# Substitutions in a minibinder against Arachis FAR-RED ELONGATED HYPOCOTYL 3-like

The target was Protein FAR-RED ELONGATED HYPOCOTYL 3-like from Arachis, possibly a single domain of it.

Target sequence: MAIAKYNVTTDNRLANLIWVDGSSRVDYQYFGDVLAFDSTYRKNKYKRPIVIFSGSNNHKQTTIFGFGLLHDESLASYRWMLENLMEIMCRKKPSVVVTDGDKAMIKAVSEVLPESMHLLCAWHVEKNVTSNVQDDDLRGLFIRWLYVDMTTDVFKSEWEQAAEDYGLCQKRWWCQMYEKKEMRASAYLRDKFCAGYRTTSRCEGINAYVIKFSKFSHTILELVQCLDMVAREYRNKEMLL

Starting minibinder, 69 residues: QSFADPLVAFLGLFKFMAKEKGYDNVDDKEFDRVERRVRNAKNSKEAKRILYDFLEKKYGMIIERTGSQ

All structures and effects on binding below were predicted by computation, and none was measured.

## Variant 1: A18F

Ala18, in the binder's first helix, only grazed target Trp19 before the change to phenylalanine. Applied to the starting design, A18F was predicted to disfavor binding and was dropped.

Phe18 found no lasting partner, and the binder shifted. Its Pro6 left target Val8, Asn12 and Leu14, while its Ala9 reached target Leu227. The ring may have been too bulky for the original arrangement.

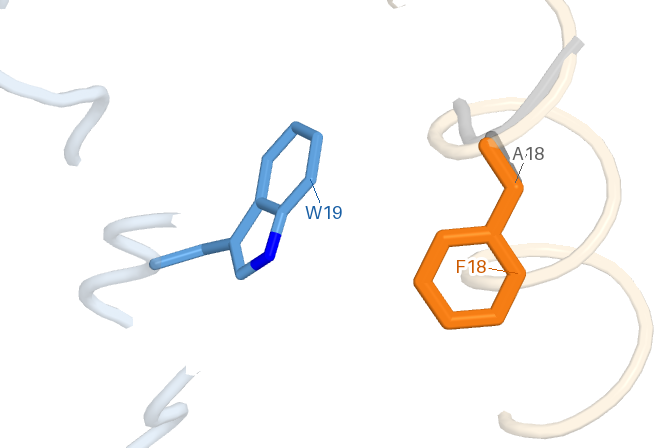
A18F near target Trp19, with the old binder laid onto the new pose, the old side chain gray, the new one orange and target residues blue. These views use one predicted model apiece and draw its polar contacts as dashes; the text goes by what most predictions agree on, which may be fewer bonds.

## Variant 2: K21F and K48R

Binder Lys21, in the first helix, lay against target Trp19 and Phe67 and hydrogen-bonded to Ser24. Binder Lys48, in the third helix, brushed target Tyr6. The pair was annotated as affinity-enhancing in the prediction and became the running best.

Phe21 retained only the packing against target Phe67, Arg48 remained marginal, and binder Gly67 gained a backbone hydrogen bond to target Asn7. Aromatic packing plausibly suited this patch, but neither change was tested alone.

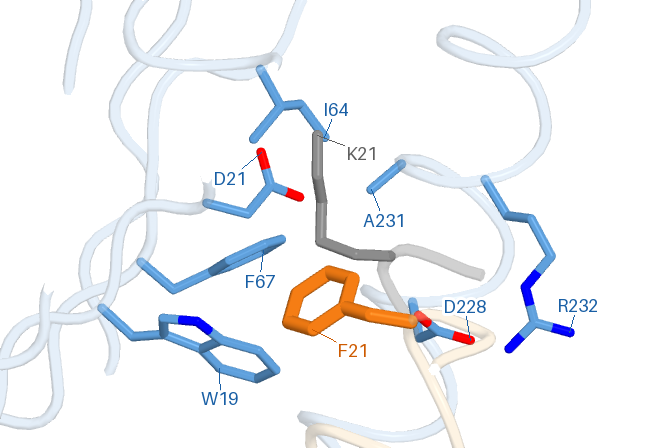
K21F among target residues including Trp19, Asp21, Ile64 and Phe67.

## Variant 3: E20R

Glu20, in the binder's first helix, had no stable contact with the target. Predicted binding under E20R was preserved, and the running best stood.

Arg20 just reached target Asp228 and Arg232. Such faint contact with both an acid and a base probably offered little net attraction.

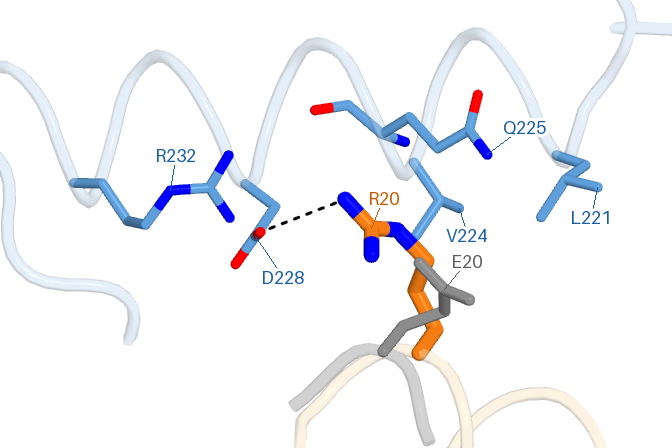
E20R near target Val224, Gln225, Asp228 and Arg232.

## Variant 4: F21S and I63H

Binder Phe21 rested on target Phe67, and Ile63, in the binder's strand, on target Tyr6. Applied to the running best, the changes strongly disfavored modelled binding and were discarded.

Ser21 only skimmed target Asp21, as His63 did target Ala4 and Tyr6. The binder moved, and its Leu7 lost target Tyr6. Replacing hydrophobic side chains with polar ones likely removed useful packing, though the cost could not be divided between them.

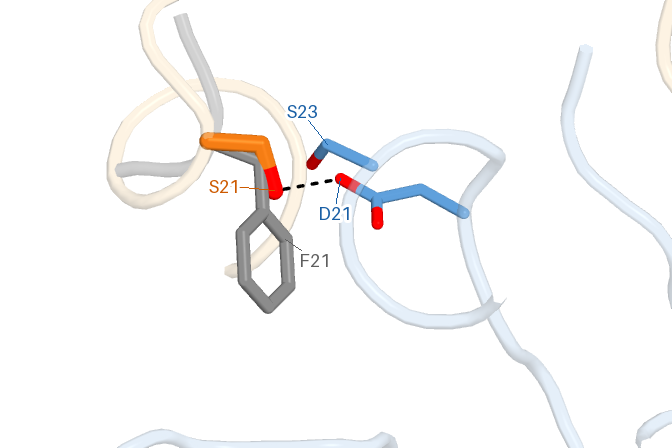
F21S beside target Asp21 and Ser23, with the old binder laid onto the new pose.

## Variant 5: F3S and E20M

Phe3, in the binder's opening loop, lightly touched target Asn12, while binder Glu20 had no regular partner. The computed annotation was affinity-neutral, and neither change was kept.

Ser3 grazed target Leu221, and Met20 packed against target Ile206, Ala231 and Tyr234. Binder Lys19 also gained a salt bridge to target Asp228. The contacts did not explain why these additions brought no benefit.

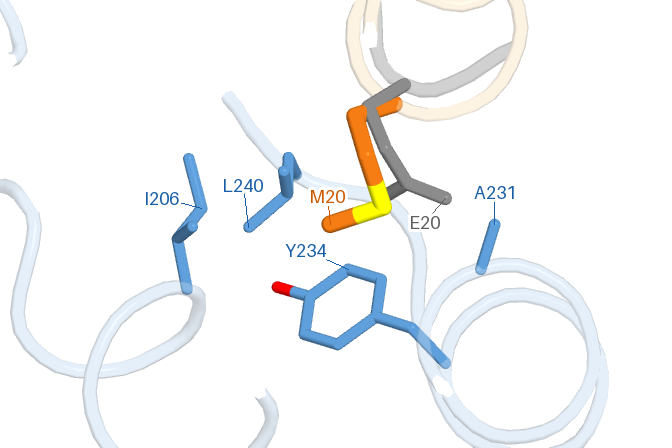
E20M with target Ile206, Ala231 and Tyr234, the old binder overlaid on the new pose.

## Variant 6: I62T and R65G

In the binder's strand, Ile62 packed against target Met1 and made backbone hydrogen bonds with Ala2 and Ala4. Binder Arg65 lay across target Tyr6 and Val8. Predicted binding under these changes was impaired, so they were dropped.

Thr62 held the backbone bonds but lost target Met1, and Gly65 scarcely reached target Tyr6. The strand seemed to need side-chain packing as well as backbone pairing, and glycine may also have loosened it.

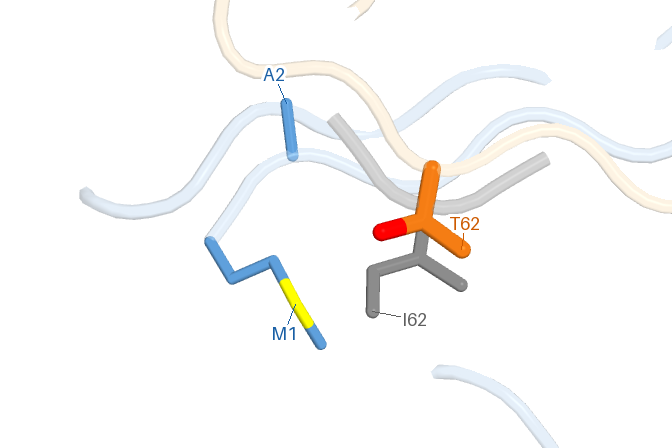
I62T beside target Met1 and Ala2.

## Variant 7: A9L

Ala9, in the binder's first helix, sat against target Leu14. Applied to the running best, A9L strongly favored predicted binding and was carried forward with K21F and K48R.

The binder took a new pose, with Leu9 nestled among target Tyr46, Ile50, Leu69 and Ala231. Binder Phe3, Asp5 and Pro6 gained target Arg13, Tyr46 and Arg48, respectively, while Pro6 left target Val8 and Asn12. Leucine probably filled a hydrophobic pocket beyond alanine's reach, anchoring the helix there.

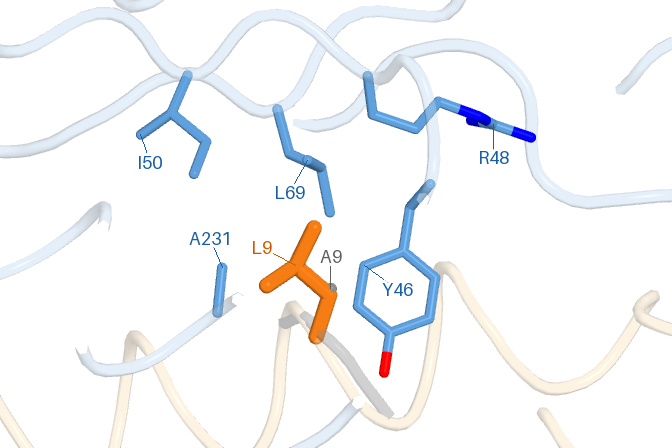
A9L among target Tyr46, Ile50, Leu69 and Ala231, with the old binder laid onto the new pose.

## Variant 8: L9V and F10Y

Binder Leu9 occupied that pocket, and its neighbor Phe10 contacted target Leu17, Trp19 and Phe67. The prediction marked the pair as sharply affinity-reducing, and the running best stayed.

The pose shifted, leaving Val9 on target Leu14, where alanine had been, and Tyr10 on target Ala4 and Leu17. The recent gains of binder Phe3, Asp5 and Pro6 disappeared. Valine may have been too short, or tyrosine's hydroxyl unwelcome in a nonpolar site; the variant did not separate these possibilities.

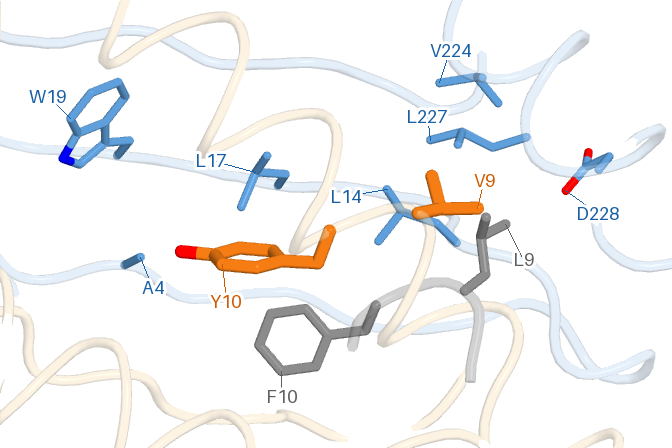
L9V and F10Y with target residues including Ala4, Leu14, Leu17 and Trp19.

## Variant 9: L13P and I62F

Leu13, in the binder's first helix, packed against target Ile50, Phe67 and Leu227. Binder Ile62 touched target Met1 and paired with Ala2 and Ala4. Modelled binding under the changes was severely impaired, and both were rejected.

Pro13 made no consistent contact and the binder moved, whereas Phe62 retained isoleucine's partners. Proline was therefore the likelier cause, since it shortens the side chain and interrupts helical hydrogen bonding, though it was not tested alone.

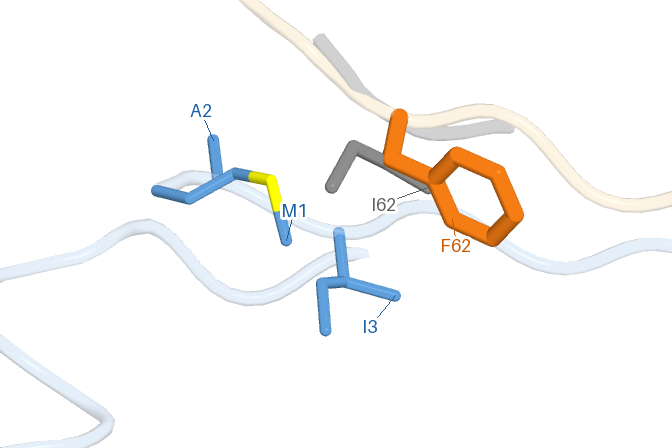
I62F beside target Met1, Ala2 and Ile3.

## Variant 10: Y52F and E64I

Tyr52, in the binder's third helix, leaned on target Tyr6, and binder Glu64 made backbone hydrogen bonds with target Ala4 and Tyr6. Applied to the running best, the pair was computed to be binding-neutral and was not adopted.

Those contacts survived, with Phe52 adding target Leu17 and Ile64 adding target Lys5. Neither the hydroxyl nor the acid appeared essential, consistent with position 64 bonding through its backbone.

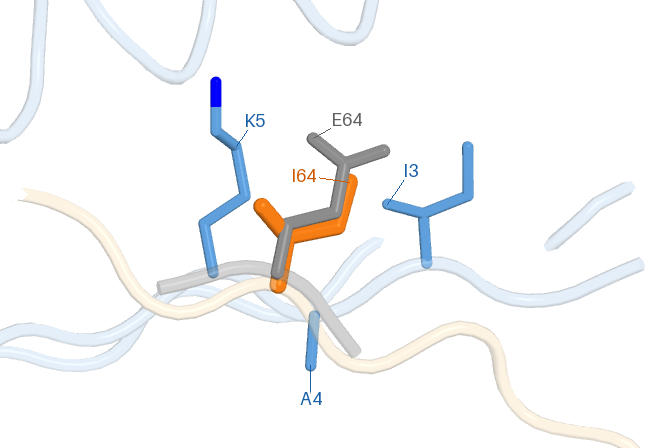
E64I alongside target Ile3, Ala4 and Lys5.

## Variant 11: K45E and R48K

In the binder's third helix, Lys45 brushed target Asn12, while Arg48 packed against target Tyr6 and hydrogen-bonded to Asn12, including its backbone. The predicted annotation was affinity-neutral, leaving the running best unchanged.

Glu45 gained a hydrogen bond to target Asn12, and Lys48 reproduced arginine's contacts. Either long, basic side chain seemed adequate at position 48, and the added bond may only have replaced one with water.

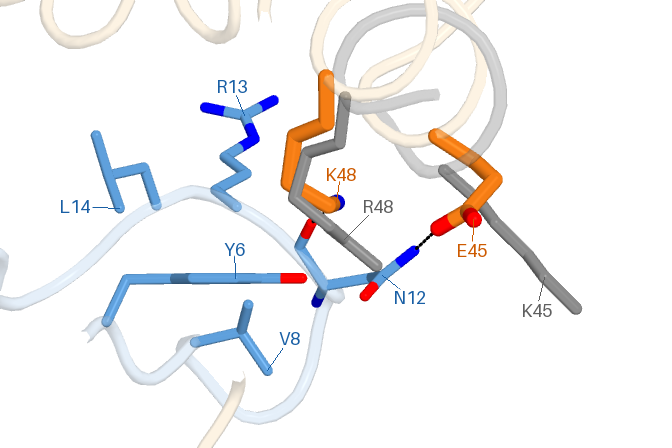
R48K and K45E near target Tyr6, Val8 and Asn12.

## Variant 12: K15Q and S44A

Lys15, in the binder's first helix, grazed target Tyr234. Ser44, in its third, hydrogen-bonded to the backbone of target Asn12 and touched Arg13. Expected binding under the changes was preserved, and neither was retained.

Gln15 stayed peripheral, and Ala44 kept target Arg13 but lost the hydrogen bond. That bond probably contributed little.

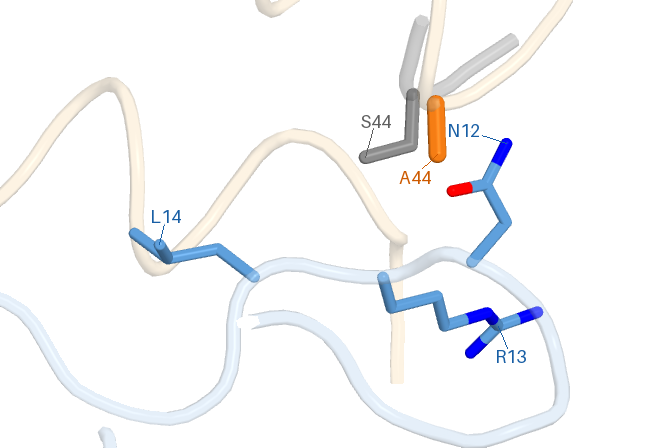
S44A beside target Asn12, Arg13 and Leu14.

## Variant 13: S44N

Binder Ser44, which met the target loop at Asn12 and Arg13, was next changed alone. Applied to the running best, S44N was binding-neutral in the prediction and was set aside.

Asn44 kept serine's contacts and added packing against target Asn12. Together with the alanine variant, this suggested a position tolerant of small side chains, polar or not.

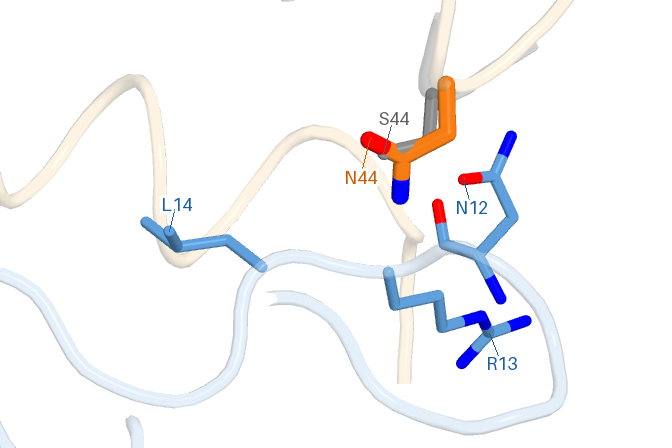
S44N next to target Asn12, Arg13 and Leu14.

## Variant 14: L9F and R65L

Binder Leu9 sat among target Tyr46, Ile50, Leu69 and Ala231, and binder Arg65 covered target Tyr6 and Val8. The computed annotation was strongly affinity-reducing, and the pair was discarded.

In a shifted pose, Phe9 kept only target Leu69 from the pocket and met Leu14, Ile220 and Val224 instead. Leu65 held arginine's partners and added target Asn7. Although not isolated, position 9 was the likelier cause: the pocket seemed to suit leucine, with alanine and valine too small and phenylalanine too large.

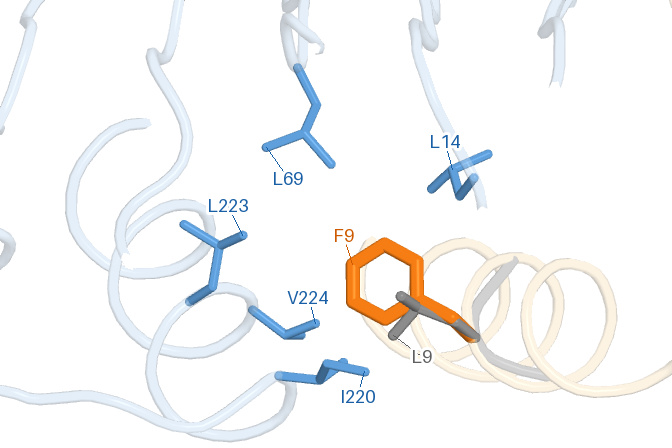
L9F with target Leu14, Leu69, Ile220 and Val224, the old binder overlaid on the new pose.

## Variant 15: G60F

Gly60, in the loop before the binder's strand, made glancing contact with target Met1 and Ala2. Predicted binding under G60F was impaired, and the change was dropped.

Phe60 merely brushed target Met1, so the contacts explained little. The loop may have needed a backbone shape that glycine adopts more easily.

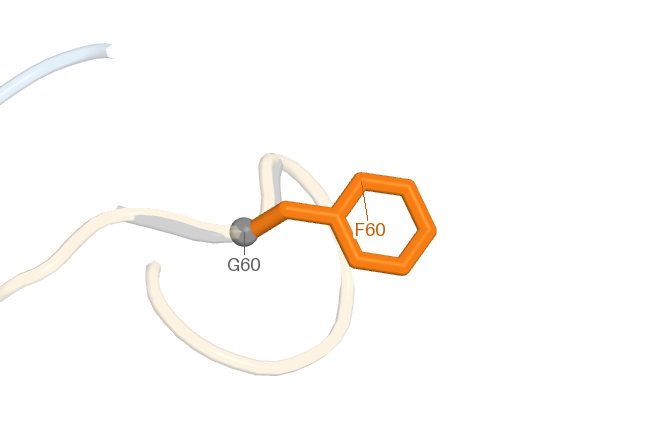
G60F with the old binder laid onto the new pose and no target residue close enough to draw.

## The design with A9L, K21F and K48R

Variant 7 was the overall best, with a confidently modelled interface and predicted binding far better than the start's.

Final sequence: QSFADPLVLFLGLFKFMAKEFGYDNVDDKEFDRVERRVRNAKNSKEARRILYDFLEKKYGMIIERTGSQ

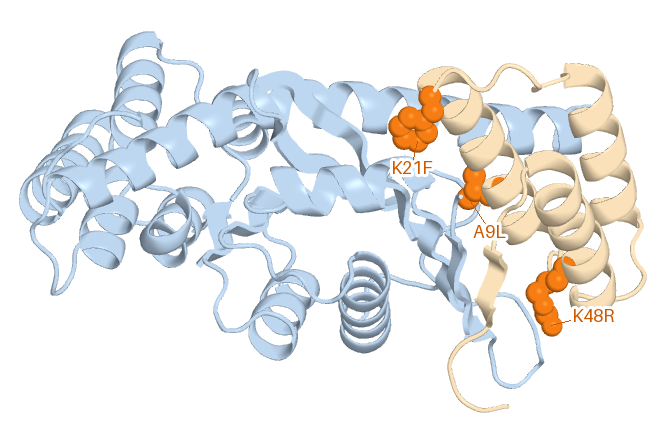
The whole final complex, target pale blue and binder pale orange, with the side chains changed by A9L, K21F and K48R as orange spheres.

## What the predictions favored

The predictions favored a hydrophobic face on the binder's first helix. The clearest preference was for leucine at position 9, against target Tyr46, Ile50, Leu69 and Ala231. Binder Phe10, Leu13, Met17 and Phe21 extended that face over the surface around target Trp19, Phe67 and Leu227.

Binder residues 62 to 66 paired with the target's N-terminal strand, apparently helped by side chains with enough nonpolar surface to pack, as in Ile62, Ile63 and Arg65. Binder positions 3, 15, 20, 44, 45, 48, 52 and 64 tolerated substitutions, but extra contacts there brought no clear predicted gain.

The binder changes to avoid were phenylalanine at 18 or 60 and, judging from paired changes, valine or phenylalanine at 9, proline at 13, and more polar or truncated side chains at the packing positions 10, 21, 62, 63 and 65.